The target was a bacterial arsenate reductase: MTLYGIKNCDTVKKSRAWFAGRGIEMPFHDLRSDGLEADVVRCWLAAVGAARLVNRSGTTWRALTPAQQAITDEDALVPLLLAQPTLIRRPVVRIGDTSTVGFVPDTWVGLLEAGA

The starting design was a 72-residue minibinder: SEEEYARVVEAAAFFDGDKEEQFDRANELYMEKRYREALRVLRRLLREAEDEEQREAIRLFIRLVEKERAAQ

A model of the two together, with the target as the first chain:
């Protein structure tokens, strides 16, 4: 199990506290300081889709060029997300083979109860 | 300056959820040169933020907005 995000973000902190409060050890991976591999991003895109993974409602998105904002091909999205990991909606949580995006405690309860 | 604004954009990384929306709203107002409104949003956000890196990012943006407003 791994939680990916940026350490200072409120939703990331809230999610880490949620797991800790239940006695669940959840390893943390910081998207900026701990690196990010293309294969990991591809896995997320396949698991949750670009619409859920890519944050289009923030300052980082507004700073992109129109050409960058127009990218719809997932192969082309990978290098963009690697160069600008702040575009990745946070947190991404992996439990077994399932990935989730955002603070979704009801989903996490279900995954944990299934023994994943 | 462009350099100062680039630092503000990089600091947006420290926000998600509701604070990200407020930070982006302030940026939108700043880009529209609605400086008084941008400051109102940023000052409210600063009162809500407890994380010191978030607070410093907000202070950086406030200083930039005040500088640009004074130059008008």
């Amino acid at each position: 199990m791994t939680l990916y995000g940026i350490k200072n973000c409120d939703t990331v902190k809230k999610s880490r506290a949620w797991f800790a409060g239940r006695g669940i050890e959840m390893p943390f991976h910081d998207l900026r300081s701990d690196g990010l591999e293309a294969d990991v991003v591809r896995c997320w895109l396949a698991a949750v889709g670009a619409a859920r993974l890519v944050n289009r409602s923030g300052t980082t998105w507004r700073a992109l060029t129109p050409a960058q904002q127009a990218i719809t091909d997932e192969d082309a999205l990978v290098p963009l997300l690697l160069a600008q990991p702040t575009l990745i909606r946070r947190p991404v949580v992996r439990i077994g083979d399932t990935s989730t995006v955002g603070f979704v405690p009801d989903t996490w309860v279900g995954l944990l109860e299934a023994g994943a | 300056s462009e350099e100062e604004y680039a630092r503000v954009v990089e600091a947006a990384a420290f926000f998600d959820g509701d604070k990200e929306e407020q930070f982006d709203r302030a940026n939108e107002l700043y880009m529209e040169k609605r400086y008084r409104e941008a400051l109102r949003v940023l000052r409210r956000l600063l009162r809500e933020a407890e994380d010191e890196e978030q607070r410093e990012a907000i202070r950086l943006f406030i200083r930039l907005v005040e500088k640009e407003r004074a130059a008008q």

All structures and binding effects here were computed, and experiments might show otherwise.

The first design combined D24N and M31R in helix 2 of the binder. D24 had rested against target G58, hydrogen-bonded to T59 and formed a salt bridge with R62, while M31 had no stable contact. Relative to the starting design, which remained the reference, predicted binding deteriorated. N24 bonded to target T59 and the S57 backbone, but the salt bridge was gone and R31 found no partner. Farther away, binder D16 lost its bond to the backbone of target D10 and lay near that residue's like charge, which may have contributed.

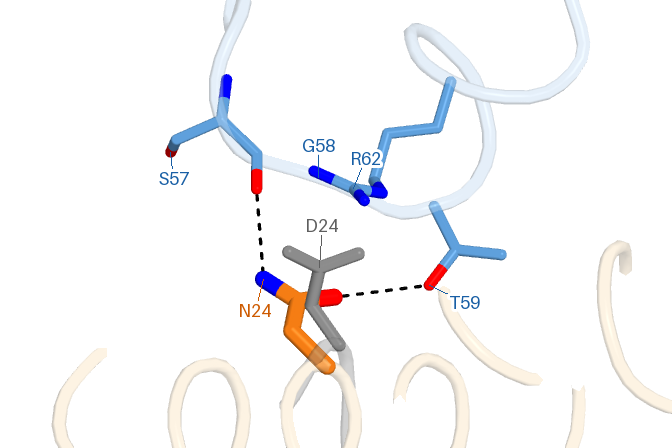
D24N is shown with the old side chain in gray, the new one in orange, and target S57, G58, T59 and R62 in blue. Throughout, dashed lines are the polar contacts of just the one model drawn; some don't hold up in repeat predictions, and the text doesn't count them.

The next design made D24N alone, removing the charge that had paired with target R62. With this edit in place, the binder was predicted to bind about as before, and the reference was unchanged. N24 kept the contacts with target G58 and T59 and added a bond to the S57 backbone, perhaps offsetting the lost salt bridge. The earlier decline therefore seemed to involve M31R, by itself or together with D24N.

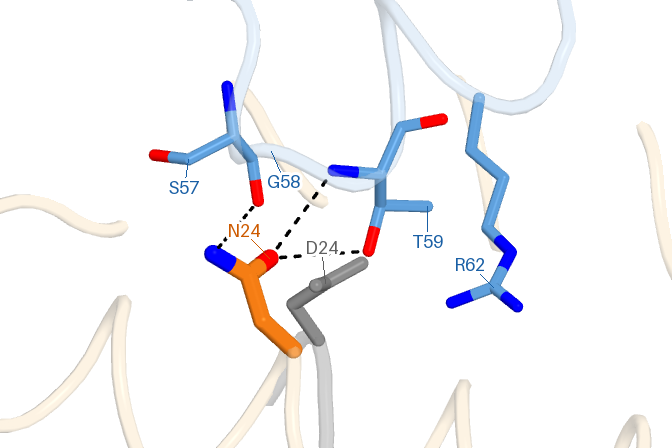
D24N is shown beside target S57, G58, T59 and R62.

In helix 1, F14A removed an aromatic ring that had lain against target N8. The variant was predicted to lose affinity and was set aside. It could not be placed reliably on the target, so its contacts were unknown. In this version of the interface, the ring may have helped to steady the binder.

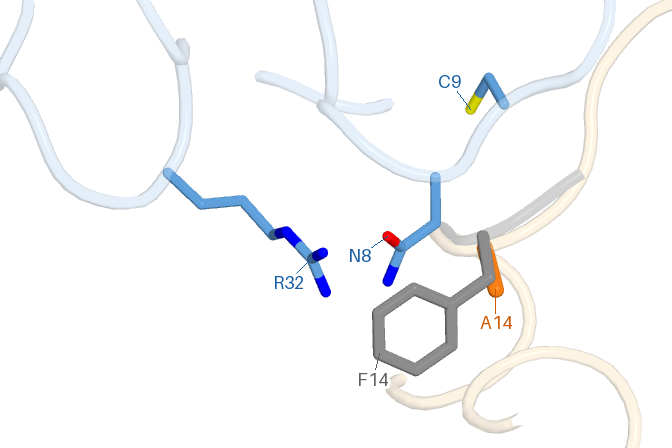
F14A is shown near target N8, C9 and R32.

N27D introduced an acid in helix 2, where the asparagine had only grazed target T59 and R62. Relative to the reference, predicted binding deteriorated sharply, and no dependable binding mode emerged. The new carboxylate would have sat one turn from binder D24 and next to E28, so crowding of negative charge was a plausible cause.

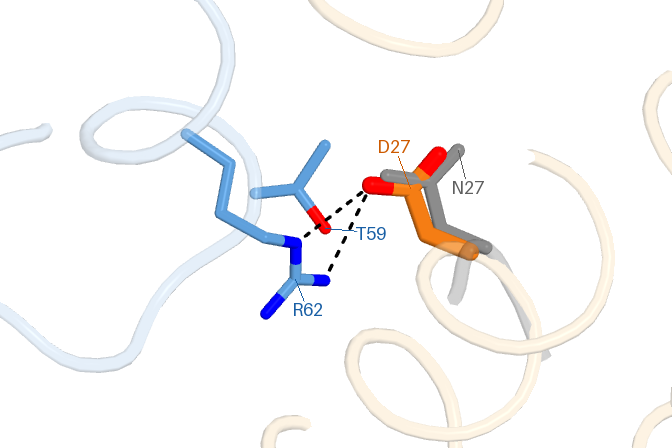
N27D is shown with target T59 and R62.

A12L enlarged a helix 1 residue whose methyl group had touched target T59. Once leucine was introduced, the binder was expected to bind far more loosely, and its position on the target became uncertain. The helix probably approached the target too closely here to accommodate a larger side chain.

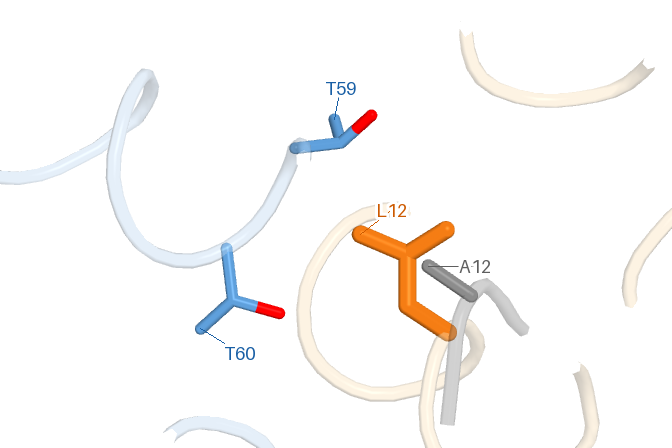
A12L is shown next to target T59 and T60.

D24L put a hydrophobic side chain in place of the aspartate that had engaged target G58, T59 and R62. The variant was predicted to lose much of its affinity and had no well-defined complex. Since neutral asparagine had been tolerated, the likely problem was leucine's bulk or its inability to hydrogen-bond to target T59, rather than the missing charge.

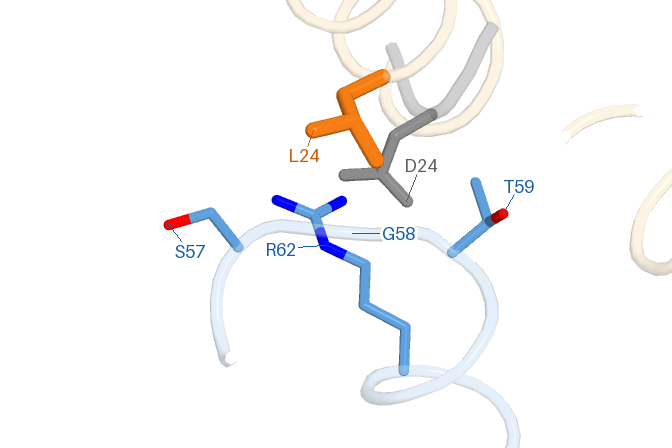
D24L is shown among target S57, G58, T59 and R62.

Another design combined E2P, F14Y, K19A and N27D. Binder E2, near the N terminus, had no lasting contact, whereas F14 had touched target N8, K19 had formed a salt bridge with target D10, and N27 had brushed target T59 and R62. Predicted binding fell far below that of the reference, with no trustworthy contacts to inspect. N27D had been damaging alone and could have sufficed, leaving the other edits' effects unresolved.

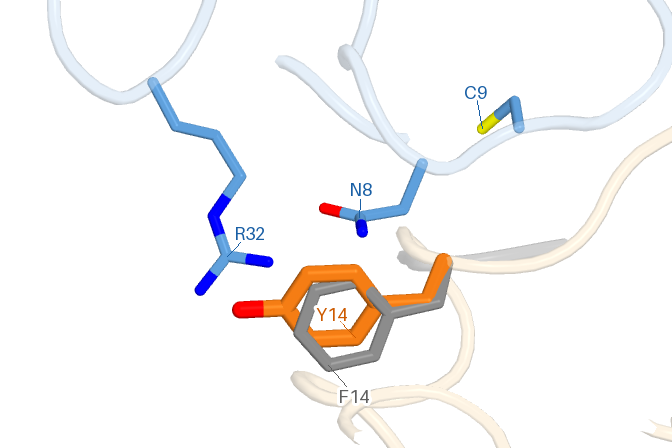
F14Y is shown near target N8, C9 and R32.

F14H and D51T altered two binder residues that had flanked target N8. D51, in a loop, had hydrogen-bonded to it and also paired with target K13. With both edits, modelled binding was much looser, and the binder found no clear placement. Threonine could not retain the salt bridge, and packing around target N8 may also have suffered, but neither edit was isolated.

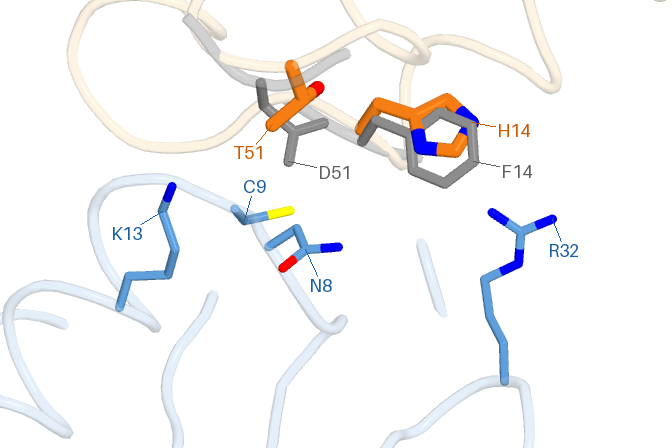
D51T and F14H are shown with target N8, C9, K13 and R32.

F23W, D24N, N27D and M31R were then made together along helix 2. F23 had lightly touched target T59, D24 had engaged target G58, T59 and R62, N27 had skimmed the latter two, and M31 had no regular partner. The variant was predicted to gain affinity and became the reference, with all four edits carried forward.

Binder D27 now hydrogen-bonded to target T59 and formed a salt bridge with R62. N24 bonded to target T59 and the S57 backbone and, through its own backbone, to target R62. Binder R31 lay against that arginine, while W23 made only marginal contact. The acid had in effect moved one helical turn, and neutralizing position 24 probably let D27 reach target R62 without a competing charge. No single edit could be credited, but the group evidently behaved differently from its parts.

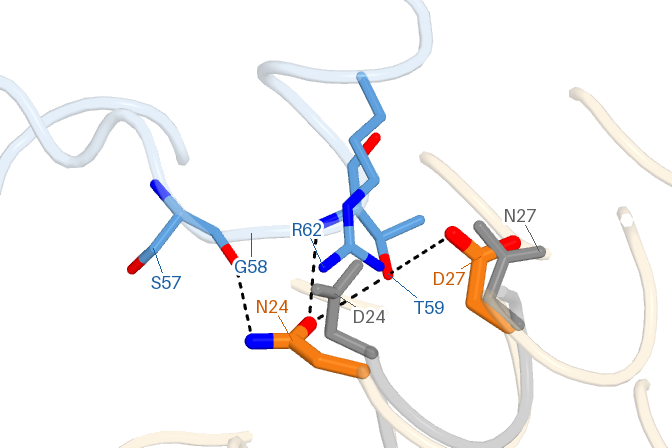
D24N and N27D are shown beside target S57, G58, T59 and R62.

The following design carried K19L, E20K and R31K in helix 2 and Q54L in helix 4. K19 had paired with target D10, E20 had bonded to target N55, R31 had leaned on target R62, and Q54 had bonded to target D10 and the N8 backbone. Relative to the new reference, predicted binding deteriorated severely, and the complex was poorly defined. The leucines could not supply the polar bonds to target D10, and the charge reversal at binder position 20 may have added to the cost.

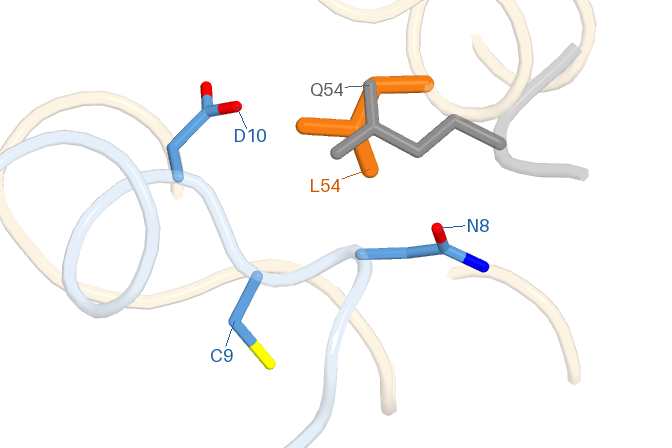
Q54L is shown with target N8, C9 and D10.

F14A was made again, now alongside the revised helix 2, removing the ring that still rested on target N8. With alanine in place, the binder was predicted to bind more tightly, and this design became the reference. A14 only grazed target N8 and C9, but binder W23 gained a hydrogen bond to target T59, and binder E53 a salt bridge with target R32. Removing the ring may have allowed a better fit once helix 2 was more firmly anchored. The same edit had thus produced opposite outcomes in two backgrounds.

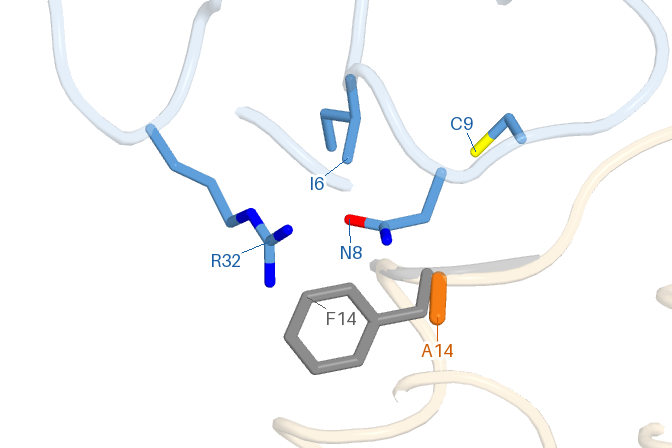
F14A is shown near target I6, N8, C9 and R32.

Y5L, A13V, R31E and E53L came next. In helix 1, Y5 had brushed target T59 and A13 had touched target T86. R31 had contacted target R62 and bonded to its backbone, while E53 in helix 4 had engaged target N8 and R32. The variant was predicted to suffer a large loss of affinity, and its contacts could not be assigned. Removing the polar bonds of E53 and placing E31 near binder D27 were both possible causes.

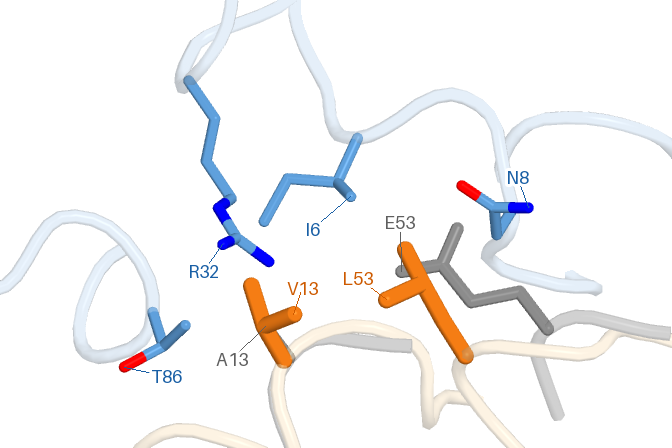
A13V and E53L are shown with target I6, N8, R32 and T86.

E28V replaced a helix 2 glutamate that by then scarcely reached target R62. Predicted binding remained about level with the reference, and the edit was not retained. V28 was similarly peripheral, and binder N24 now bonded to target R62 through its side chain instead of its backbone. E28 had formed a salt bridge with that arginine in the starting design, but seemed dispensable with D27 present.

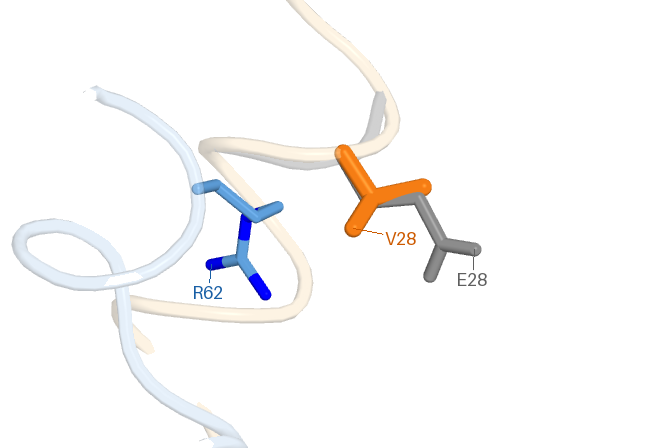
E28V is shown beside target R62.

A further design combined A12I, E20S, N24D and E28Q. A12 had sat against target T59, E20 had bonded to target N55, N24 had bonded to target S57, T59 and R62, and E28 had skimmed target R62. With these edits, the binder was expected to bind far more weakly, and no reliable arrangement was found. The design both enlarged position 12 and restored neighboring acids at 24 and 27, so either earlier problem could have recurred.

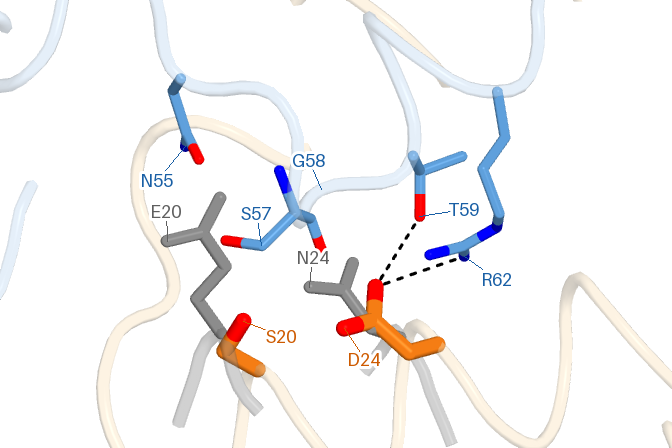
N24D and E20S are shown among target N55, S57, G58, T59 and R62.

A12N and D16Y changed the alanine beside target T59 and an aspartate in the loop after helix 1. D16 had touched target C9 and hydrogen-bonded to the T11 side chain and the backbone of D10, T11 and V12. The variant was predicted to lose affinity heavily and lacked a credible binding mode. A compact carboxylate suits a cluster of backbone NH groups, and tyrosine probably could not replace it, although A12N may also have caused crowding.

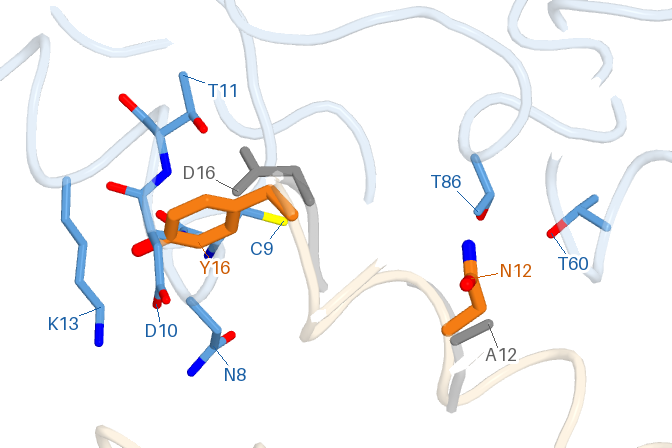
D16Y and A12N, laid onto the earlier design's pose, are shown with target N8, C9, D10, T11, K13, T60 and T86.

A13V was next paired with D51A. A13 had touched target T86, and D51 had bonded to target N8 and formed a salt bridge with K13. Relative to the reference, predicted binding deteriorated greatly. V13 contacted target I6, R32 and T86, and its backbone bonded to target R90, but A51 merely rested on target N8. Binder W23 and Q54 lost their bonds to target T59 and D10, respectively, and binder E53 no longer packed against target N8. The added packing apparently did not make up for the lost polar bonds, or itself displaced the binder.

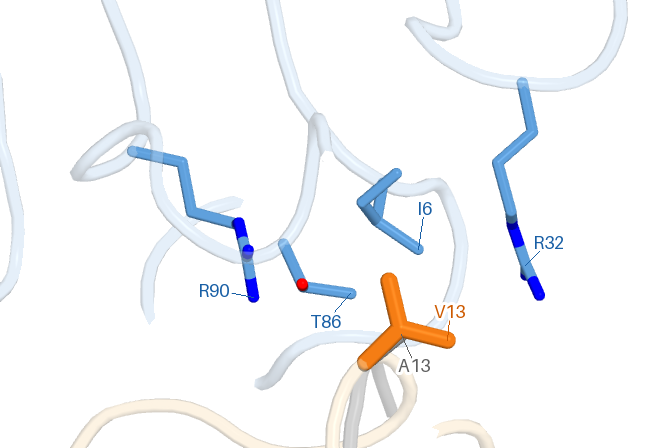
A13V is shown near target I6, R32, T86 and R90.

D16F and D27E replaced the aspartates that had engaged target C9 through V12 and target T59 and R62, respectively. Once both were introduced, computed binding was far looser, and the binder's placement was unresolved. Phenylalanine could not reproduce the hydrogen bonds of D16, a likely cause, though the longer glutamate might also have fitted poorly against target T59.

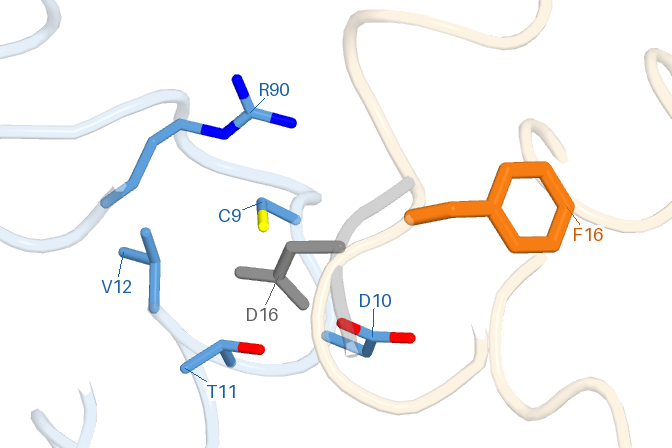
D16F is shown with target C9, D10, T11, V12 and R90.

E4P, early in helix 1, and A57G, in helix 4, changed residues with no persistent target contact. The variant was predicted to gain affinity and became the reference, keeping both edits. Neither new residue engaged the target, so the contacts did not explain the gain.

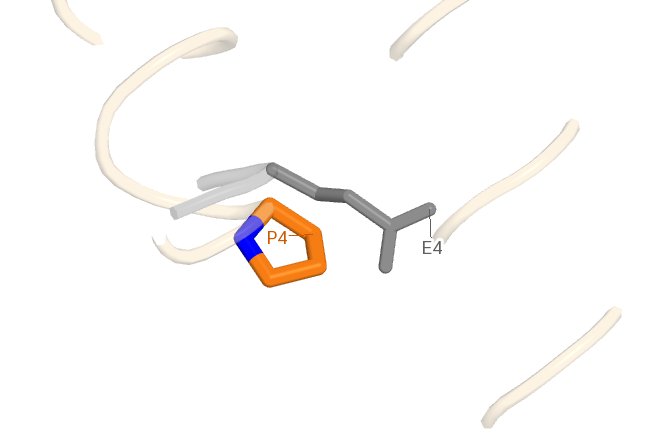
E4P is shown with no target residue close enough to be drawn.

E20K reversed the charge of the helix 2 residue that had hydrogen-bonded to target N55. Relative to the reference, predicted binding deteriorated steeply, and the edit was dropped. K20 lacked that bond and lay near the positive charge of target R90. Binder N24 also lost a hydrogen bond to target T59, and binder D51 its salt bridge with target K13, suggesting that local repulsion had disturbed the wider interface.

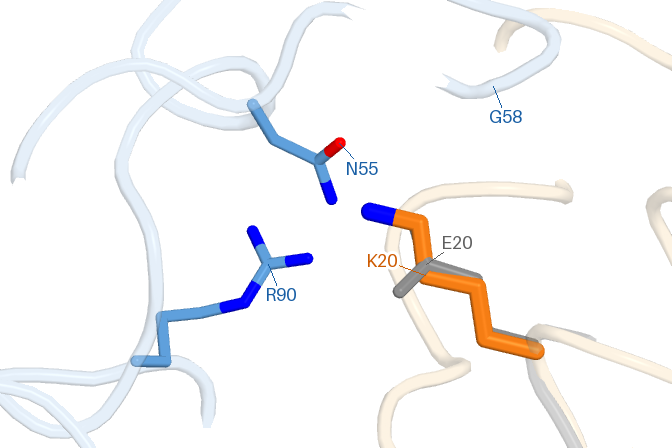
E20K is shown beside target N55, G58 and R90.

The best design overall carried E4P, F14A, F23W, D24N, N27D, M31R and A57G. Its interface was modelled with confidence, and it was predicted to bind far better than the starting design.

Its sequence was: SEEPYARVVEAAAAFDGDKEEQWNRADELYREKRYREALRVLRRLLREAEDEEQREGIRLFIRLVEKERAAQ

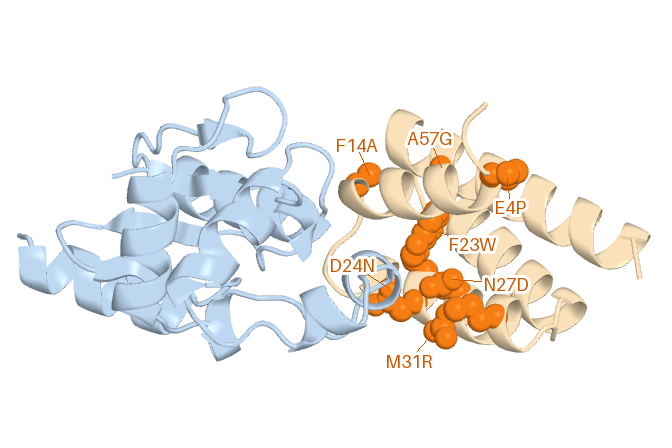
The whole final complex is shown with the target in pale blue, the binder in pale orange and the side chains that differ from the start as orange spheres.

Overall, the predictions favored a binder that met two patches of this target with well-placed polar groups. At the patch from target N8 to K13, they favored a short acid at binder position 16 to accept backbone hydrogen bonds, supported by K19 and Q54 at target D10. Acids at binder positions 51 and 53 linked target N8 to K13 and R32, respectively. Evidence for these residues came from contacts and combined edits rather than single changes.

At the patch from target N55 to R62, the predictions favored glutamate at binder position 20 and a neutral amide at 24 paired with aspartate at 27, accompanied by W23 and R31. Alanine suited binder position 12, whereas at 14 it helped only after helix 2 had changed, and position 28 by then tolerated valine. The predictions disfavored bulk at 12, leucine at 24, acids at both 24 and 27, and lysine at 20 near target R90, as well as combinations that put an aromatic ring at 16 or removed the polar side chains facing target N8 and D10.